The target is deoxycytidylate deaminase.

Target sequence: MYFKTCPVANQLNSCPSYQREDILESAQYFMGVALLAAQRSRDPSTQVGACIVNEEKKIVGVGYNGMPNGCGDDTLPWRRSGDNPVETKYFYVCHAELNAIMNKNSADLKGCTIYVTLFPCNECSKLLIQAGIKNVIYLSDKYHDDEKTVASRWMLDLAGIPYQNSFVRMKAVG

Starting binder: LSESYKKAILNAFKQQRQIVKDEMKENGETSAKDKKDARAFIRMFRDVFKEFAGGDAEVDAKLDALNGDQSFL

The predicted pose of the binder on its target:
Amino acid sequence: MYFKTCPVANQLNSCPSYQREDILESAQYFMGVALLAAQRSRDPSTQVGACIVNEEKKIVGVGYNGMPNGCGDDTLPWRRSGDNPVETKYFYVCHAELNAIMNKNSADLKGCTIYVTLFPCNECSKLLIQAGIKNVIYLSDKYHDDEKTVASRWMLDLAGIPYQNSFVRMKAVG
Amino acid sequence: LSESYKKAILNAFKQQRQIVKDEMKENGETSAKDKKDARAFIRMFRDVFKEFAGGDAEVDAKLDALNGDQSFL
């Protein structure tokens, strides 16, 4: 048996099967979650958020960049440069991807998609691969030519993990 | 909505549109078509953040004002 479209659906919303069709696309919604998560970061220069979604479109992990639990965000350094690397944030800060993975609310992350506001660095790309992430969607590729980002792309390519810019993906679908 | 949450929503939208602007500059995307595509993309996130705001009239108005600024791109 084949059901036809309701004859009055678009005029009066009187059809029992009527549904709203001007909804948010799921990809922009999940990137929005990552962007909002980034607003919790205390990093004065760079705020990054990440949202991990399973194949059923359920959020299973959210993270933002911050100092390790119990280390005190007001104790460890946030500065980007200094004579001694131990006085910079780069020795201590946990990236949004790491925190999203470690905060997971699922047995594992195999087959998940990560939405991240900034393309993953080389260390985070290793974590994504080992966690079983199958897709990366990113908003910013600010450090595209940086050696760590080149390494990230190489590892993700070898692992067969596609990565897509959110804006480019939107244009291609459209 | 708490004032801190309203501020977080507005800042998240500002961050998203700044990222788009910065990527367009880096890629040399200056044509009218490039700007039209970018505005459509930014508008999608205005709608996401309106949903996060739960219909709050003050936040909706501020999101609409930010989105309507044609000079940003």

All structures and binding effects described here were computed rather than measured, so however plausible, they remain predictions.

## Variant 1: F41M

The starting binder served as the first reference, the best design so far. F41M replaced Phe41 in its second helix, which lay against the target's Leu139, Ser166, Phe167 and Met170. Predicted affinity decreased sharply. No reliable binding arrangement emerged, suggesting that flexible methionine could not stand in for a broad, rigid ring on this largely hydrophobic patch.

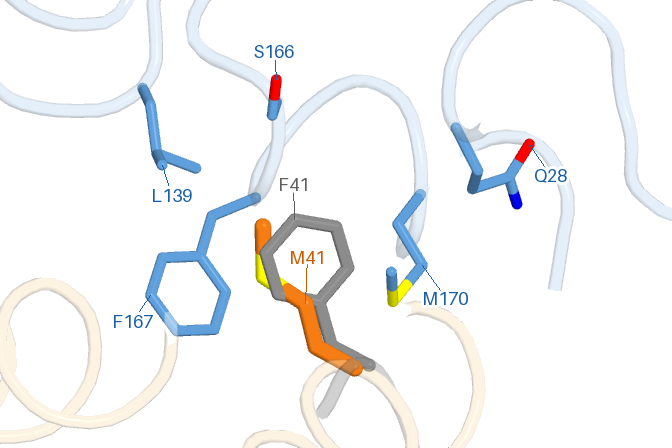
F41M near target Leu139, Ser166, Phe167 and Met170, with the old side chain gray, the new one orange and target residues blue. Each close-up shows one of several predicted models, with close polar atoms joined by dashes; the text follows the consensus of the predictions, so the two can differ.

## Variant 2: M44F

One turn along the helix, M44F changed a methionine that touched the target's Gln28 and Met170. The variant scored far below the reference. Its placement on the target was uncertain, so contacts offered no explanation, though a stiff ring may fit less easily than a pliable chain.

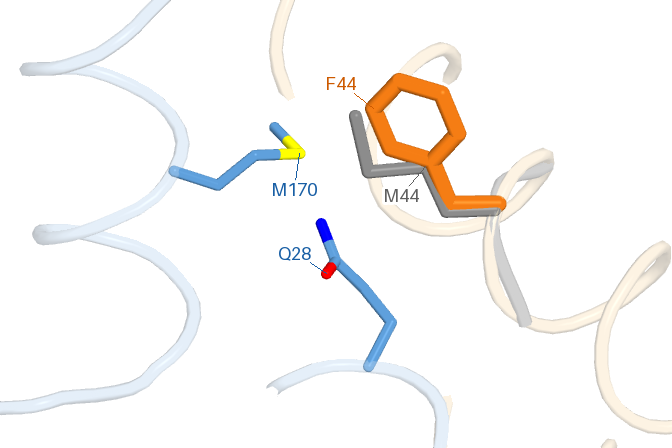
M44F with target Gln28 and Met170.

## Variant 3: V48M

Binder Val48, also in the second helix, rested on target Leu24, Gln28 and Tyr29. V48M was predicted to be strongly deleterious. Methionine kept Leu24 and reached Gly32 but gave up Gln28 and Tyr29, while the binder's Phe49 and Glu51 lost contacts nearby. The longer side chain probably disturbed a close fit between helices.

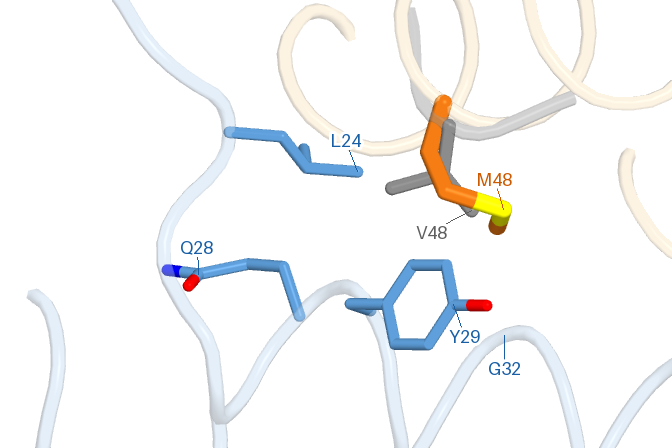
V48M with target Leu24, Gln28, Tyr29 and Gly32.

## Variant 4: N27H and E29L

N27H changed a residue at the end of the binder's first helix that had no lasting target contact. E29L, in the adjoining loop, replaced a glutamate that formed a salt bridge with target Lys171. Together they produced a predicted gain, and this variant became the reference.

His27 met target Val168, and Leu29 lay against Phe167 and Lys171. Elsewhere, binder Val20 reached Phe167 and Glu23 gained a hydrogen bond to Asn165, although Asp37 lost contacts. Better coverage of the hydrophobic Phe167 and Val168 may have outweighed the salt bridge, but neither mutation could be credited alone.

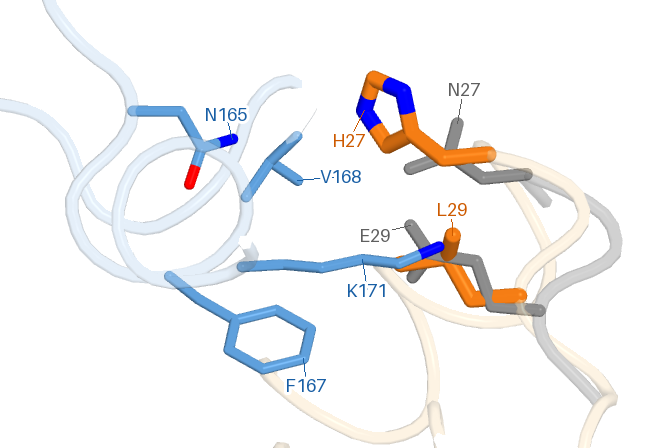
N27H and E29L with target Asn165, Phe167, Val168 and Lys171.

## Variant 5: E23K

E23K reversed a charge in the first helix, where Glu23 touched target Ser140 and made hydrogen bonds to Asn165 and the backbone of Asp141. Predicted affinity decreased. Lysine formed a salt bridge with Asp141 and still touched Asn165, but the original hydrogen bonds disappeared, as did binder Glu26's bond to His144. An attractive charge pair apparently could not replace well-placed hydrogen bond acceptors.

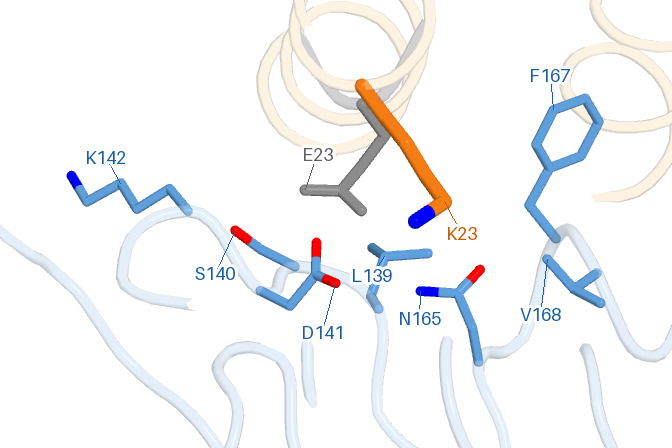
E23K with target Ser140, Asp141 and Asn165.

## Variant 6: E26Q

Glu26, late in the binder's first helix, touched target His144 and was hydrogen-bonded to it. E26Q scored above the reference and was carried forward. Glutamine bonded to the backbone of Asp141 instead. Its amide can donate as well as accept hydrogen bonds, and removing a negative charge may also have eased repulsion near Asp141.

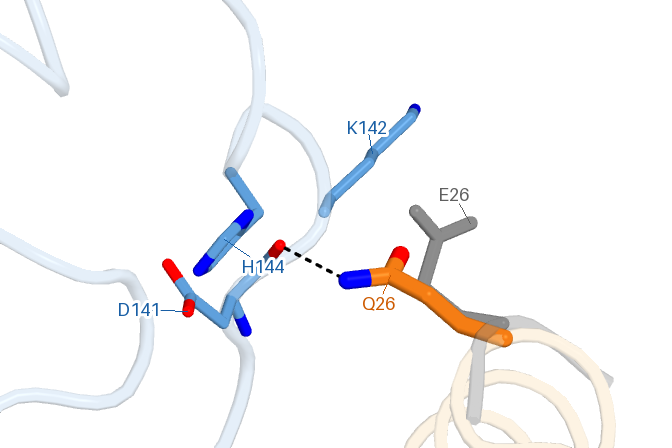
E26Q with target Asp141, Lys142 and His144.

## Variant 7: V48F

V48F put an aromatic ring in place of the binder valine that contacted target Leu24, Gln28 and Tyr29. The result was a large predicted loss. The ring left Gln28 and spread onto Gly32, Val33 and Leu36, while binder Tyr5, Asn11 and Phe49 lost their contacts with Leu36, Gln39 and Gly32, respectively. As with methionine, extra bulk seemed to displace neighbors, so touching more of the target did not mean fitting it better.

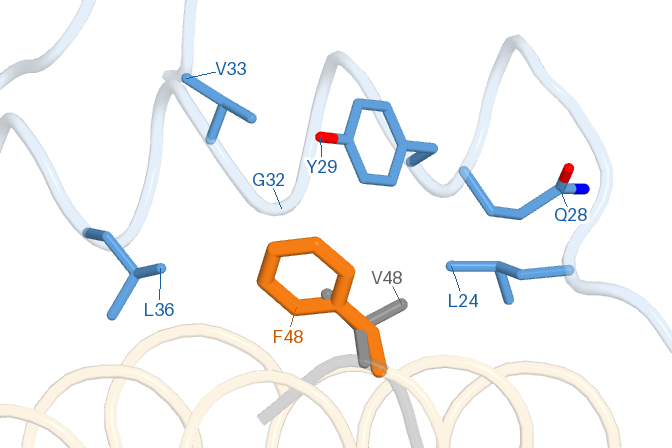
V48F with target Leu24, Gln28, Tyr29, Gly32, Val33 and Leu36.

## Variant 8: M44F

M44F was tried again in the current reference, where binder Met44 touched only target Gln28. It was predicted to be deleterious, though less severely than before. Phenylalanine contacted Met170 and abandoned Gln28. Both attempts were consistent with methionine adapting better to this part of the target helix.

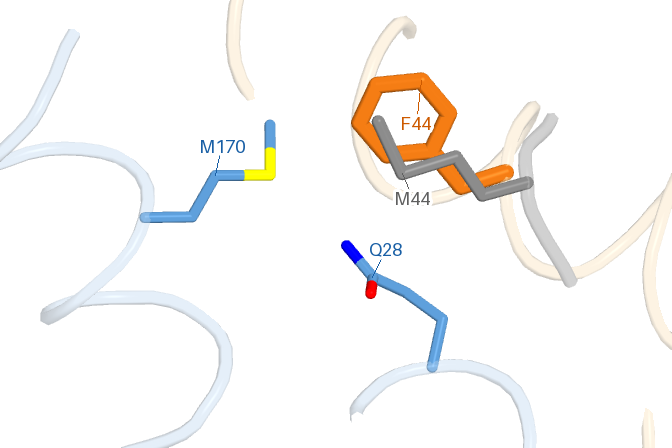
M44F with target Gln28 and Met170.

## Variant 9: A12F

Ala12, in the binder's first helix, faced target Leu35 and Leu36. With A12F, predicted affinity decreased greatly. The complex could not be modelled with confidence. When a side chain as short as alanine already touches the target, there is probably little room for a ring, even among hydrophobic neighbors.

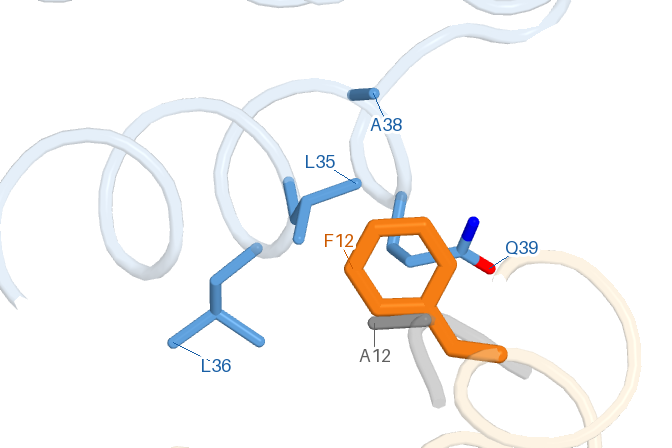
A12F with target Leu35, Leu36, Ala38 and Gln39.

## Variant 10: A12W and F49V

A12W enlarged the same alanine beside target Leu35 and Leu36, while F49V shrank a second-helix residue that covered Gly32 and Leu35. The pair scored far below the reference. Again, no dependable complex emerged. Crowding at position 12 would agree with the previous variant, and trimming Phe49 evidently did not rescue the design, although its own effect was not isolated.

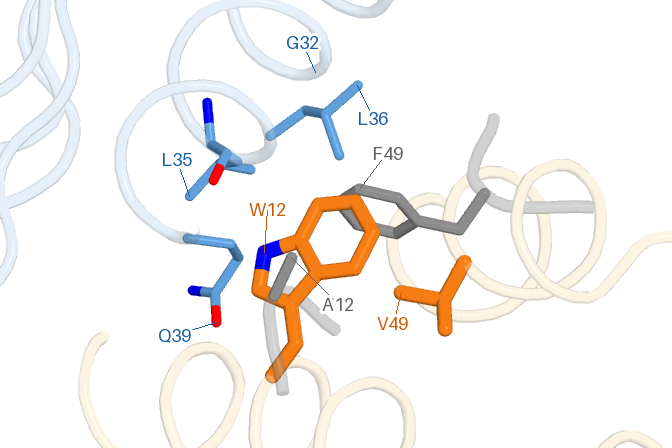
A12W and F49V with target Gly32, Leu35, Leu36 and Gln39.

## Variant 11: I19L

I19L exchanged isomers in the first helix, where Ile19 contacted target Leu139 and Ser140. A predicted loss followed. Leucine retained Leu139 but no longer reached Ser140. Since the two side chains are alike in size and hydrophobicity, the likely cause was shape: isoleucine branches closer to the backbone.

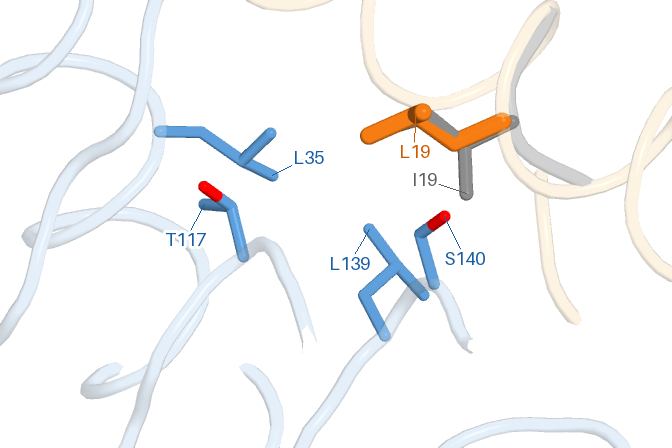
I19L with target Leu139 and Ser140.

## Variant 12: D37L and F52V

Both mutations lay in the binder's second helix. D37L replaced an aspartate that only grazed target Phe167, and F52V replaced a ring spanning Tyr29, Gly32, Val33 and Leu36. The combination was predicted to be highly deleterious.

Leu37 touched target Lys171, but Val52 kept only Leu36, and binder Tyr5 lost its contact with that leucine. Uncovering the hydrophobic patch under Phe52 was the more plausible cause, though the mutations were not tested separately.

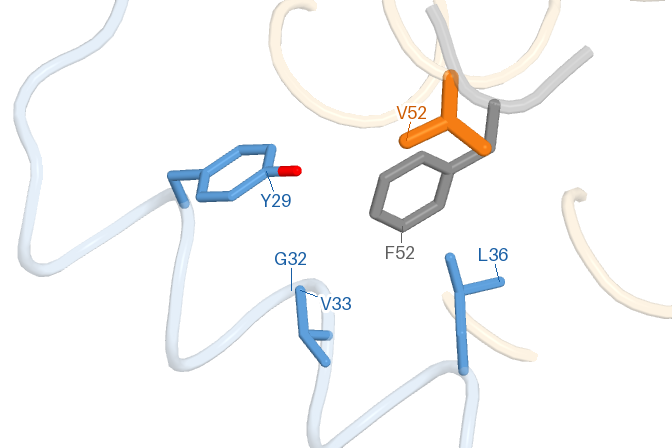
F52V with target Tyr29, Gly32, Val33 and Leu36.

## Variant 13: N11S

Asn11, in the binder's first helix, leaned against target Gln39. N11S was predicted to be neutral, and the reference was retained. The shorter serine scarcely reached Gln39, which suggested that this contact contributed little.

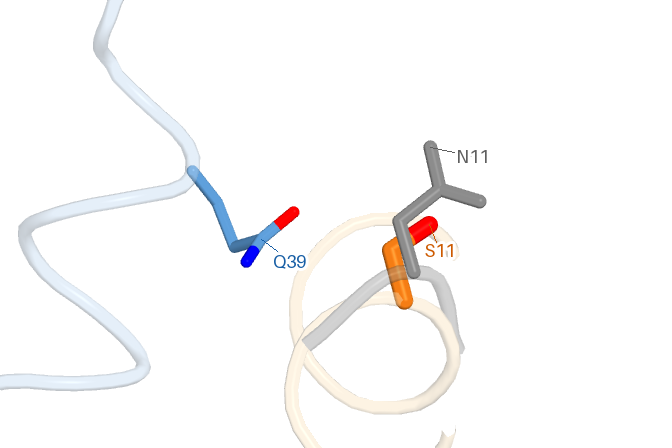
N11S with target Gln39.

## Variant 14: D37I

D37I changed the binder aspartate that lightly brushed target Phe167. Predicted affinity was essentially unchanged, so the mutation was not kept. Isoleucine touched Lys171, as leucine had, apparently to little effect. This tolerance for a hydrophobic residue pointed further toward F52V as the cause of the loss in variant 12.

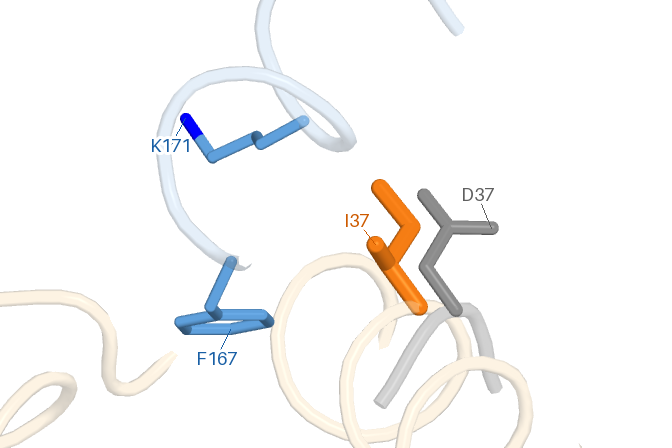
D37I with target Phe167 and Lys171.

## Variant 15: Q16L

Gln16, midway along the binder's first helix, contacted target Leu35. Q16L was predicted to be beneficial and gave the new reference. Leucine preserved that contact and added Leu139, bridging the target helix and a neighboring loop. A nonpolar side chain probably suited the space between these leucines better than an amide, which is costly to bury without a hydrogen bond partner.

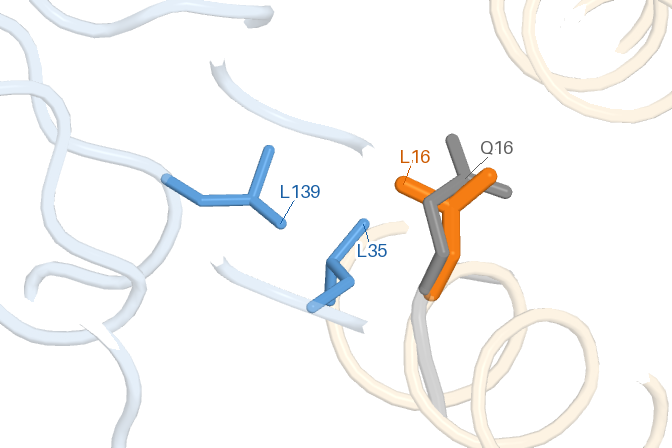
Q16L with target Leu35 and Leu139.

## Variant 16: Q15Y and A38I

Q15Y replaced a first-helix glutamine that made hydrogen bonds to target Gln39 and the backbone of Gln47. A38I enlarged a second-helix alanine beside target Phe167. Predicted affinity decreased steeply.

Tyr15 kept the Gln47 bond, added one to Thr117 and touched the target's Leu35 and Ala38, but lost the Gln39 bond. Ile38 still met Phe167. Meanwhile, binder Tyr5, Ala8 and Met24 lost contacts. Either larger side chain might have shifted the binder, and their effects could not be separated.

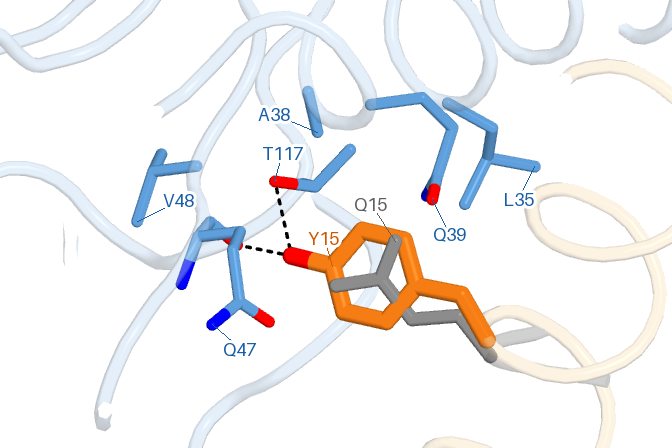
Q15Y with target Leu35, Ala38, Gln39, Gln47 and Thr117.

## Variant 17: L16F and F52S

L16F enlarged the binder leucine between target Leu35 and Leu139, while F52S removed the ring covering Tyr29, Gly32, Val33 and Leu36. This variant scored well below the reference, a large predicted loss.

Phe16 touched the same leucines, whereas Ser52 made only marginal contact with Leu36. Binder Tyr5, Asn11 and Glu23 also lost contacts. The resemblance to variant 12 implicated the missing ring at position 52, although crowding by Phe16 could not be excluded.

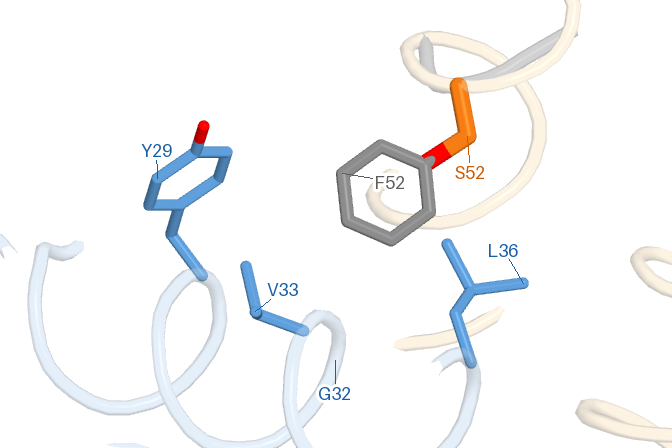
F52S with target Tyr29, Gly32, Val33 and Leu36.

## The final design

The best design was variant 15, which carried Q16L, E26Q, N27H and E29L. It scored far above the starting binder, and its interface was predicted with confidence.

Final binder: LSESYKKAILNAFKQLRQIVKDEMKQHGLTSAKDKKDARAFIRMFRDVFKEFAGGDAEVDAKLDALNGDQSFL

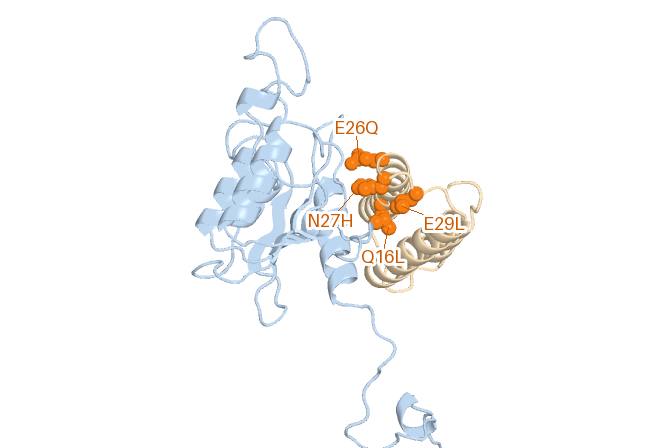
The final complex, with the target pale blue, the binder pale orange and side chains that differ from the start as orange spheres.

## What the target wants from a binder

The predictions favored close, hydrophobic coverage of the target helix running through Gln28, Gly32, Leu35 and Leu36. The binder supplied compact residues at Ala12 and Val48, a flexible chain at Met44, and rings at Phe45, Phe49 and Phe52. Support for the ring at position 52 came from paired mutations, while Phe49 was changed only alongside A12W and Phe45 was never varied.

Around target Leu139 and Phe167, the predictions favored leucine at binder position 16, isoleucine at 19 and phenylalanine at 41, with His27 and Leu29 jointly extending coverage over Val168 and Phe167. The polar target surface called for suitable hydrogen bond partners: binder Glu23 and neutral Gln26 near Asp141, and probably Gln15 at Gln39 and Gln47. Positions 11 and 37 tolerated the single mutations tried.

The changes to avoid, according to these predictions, were added bulk at positions 12 and 48, a ring at 44, removal of the ring at 41 or probably 52, altered branching at 19, and lysine at 23. New contacts were a poor bargain when they came at the expense of those the binder already made along the target helix.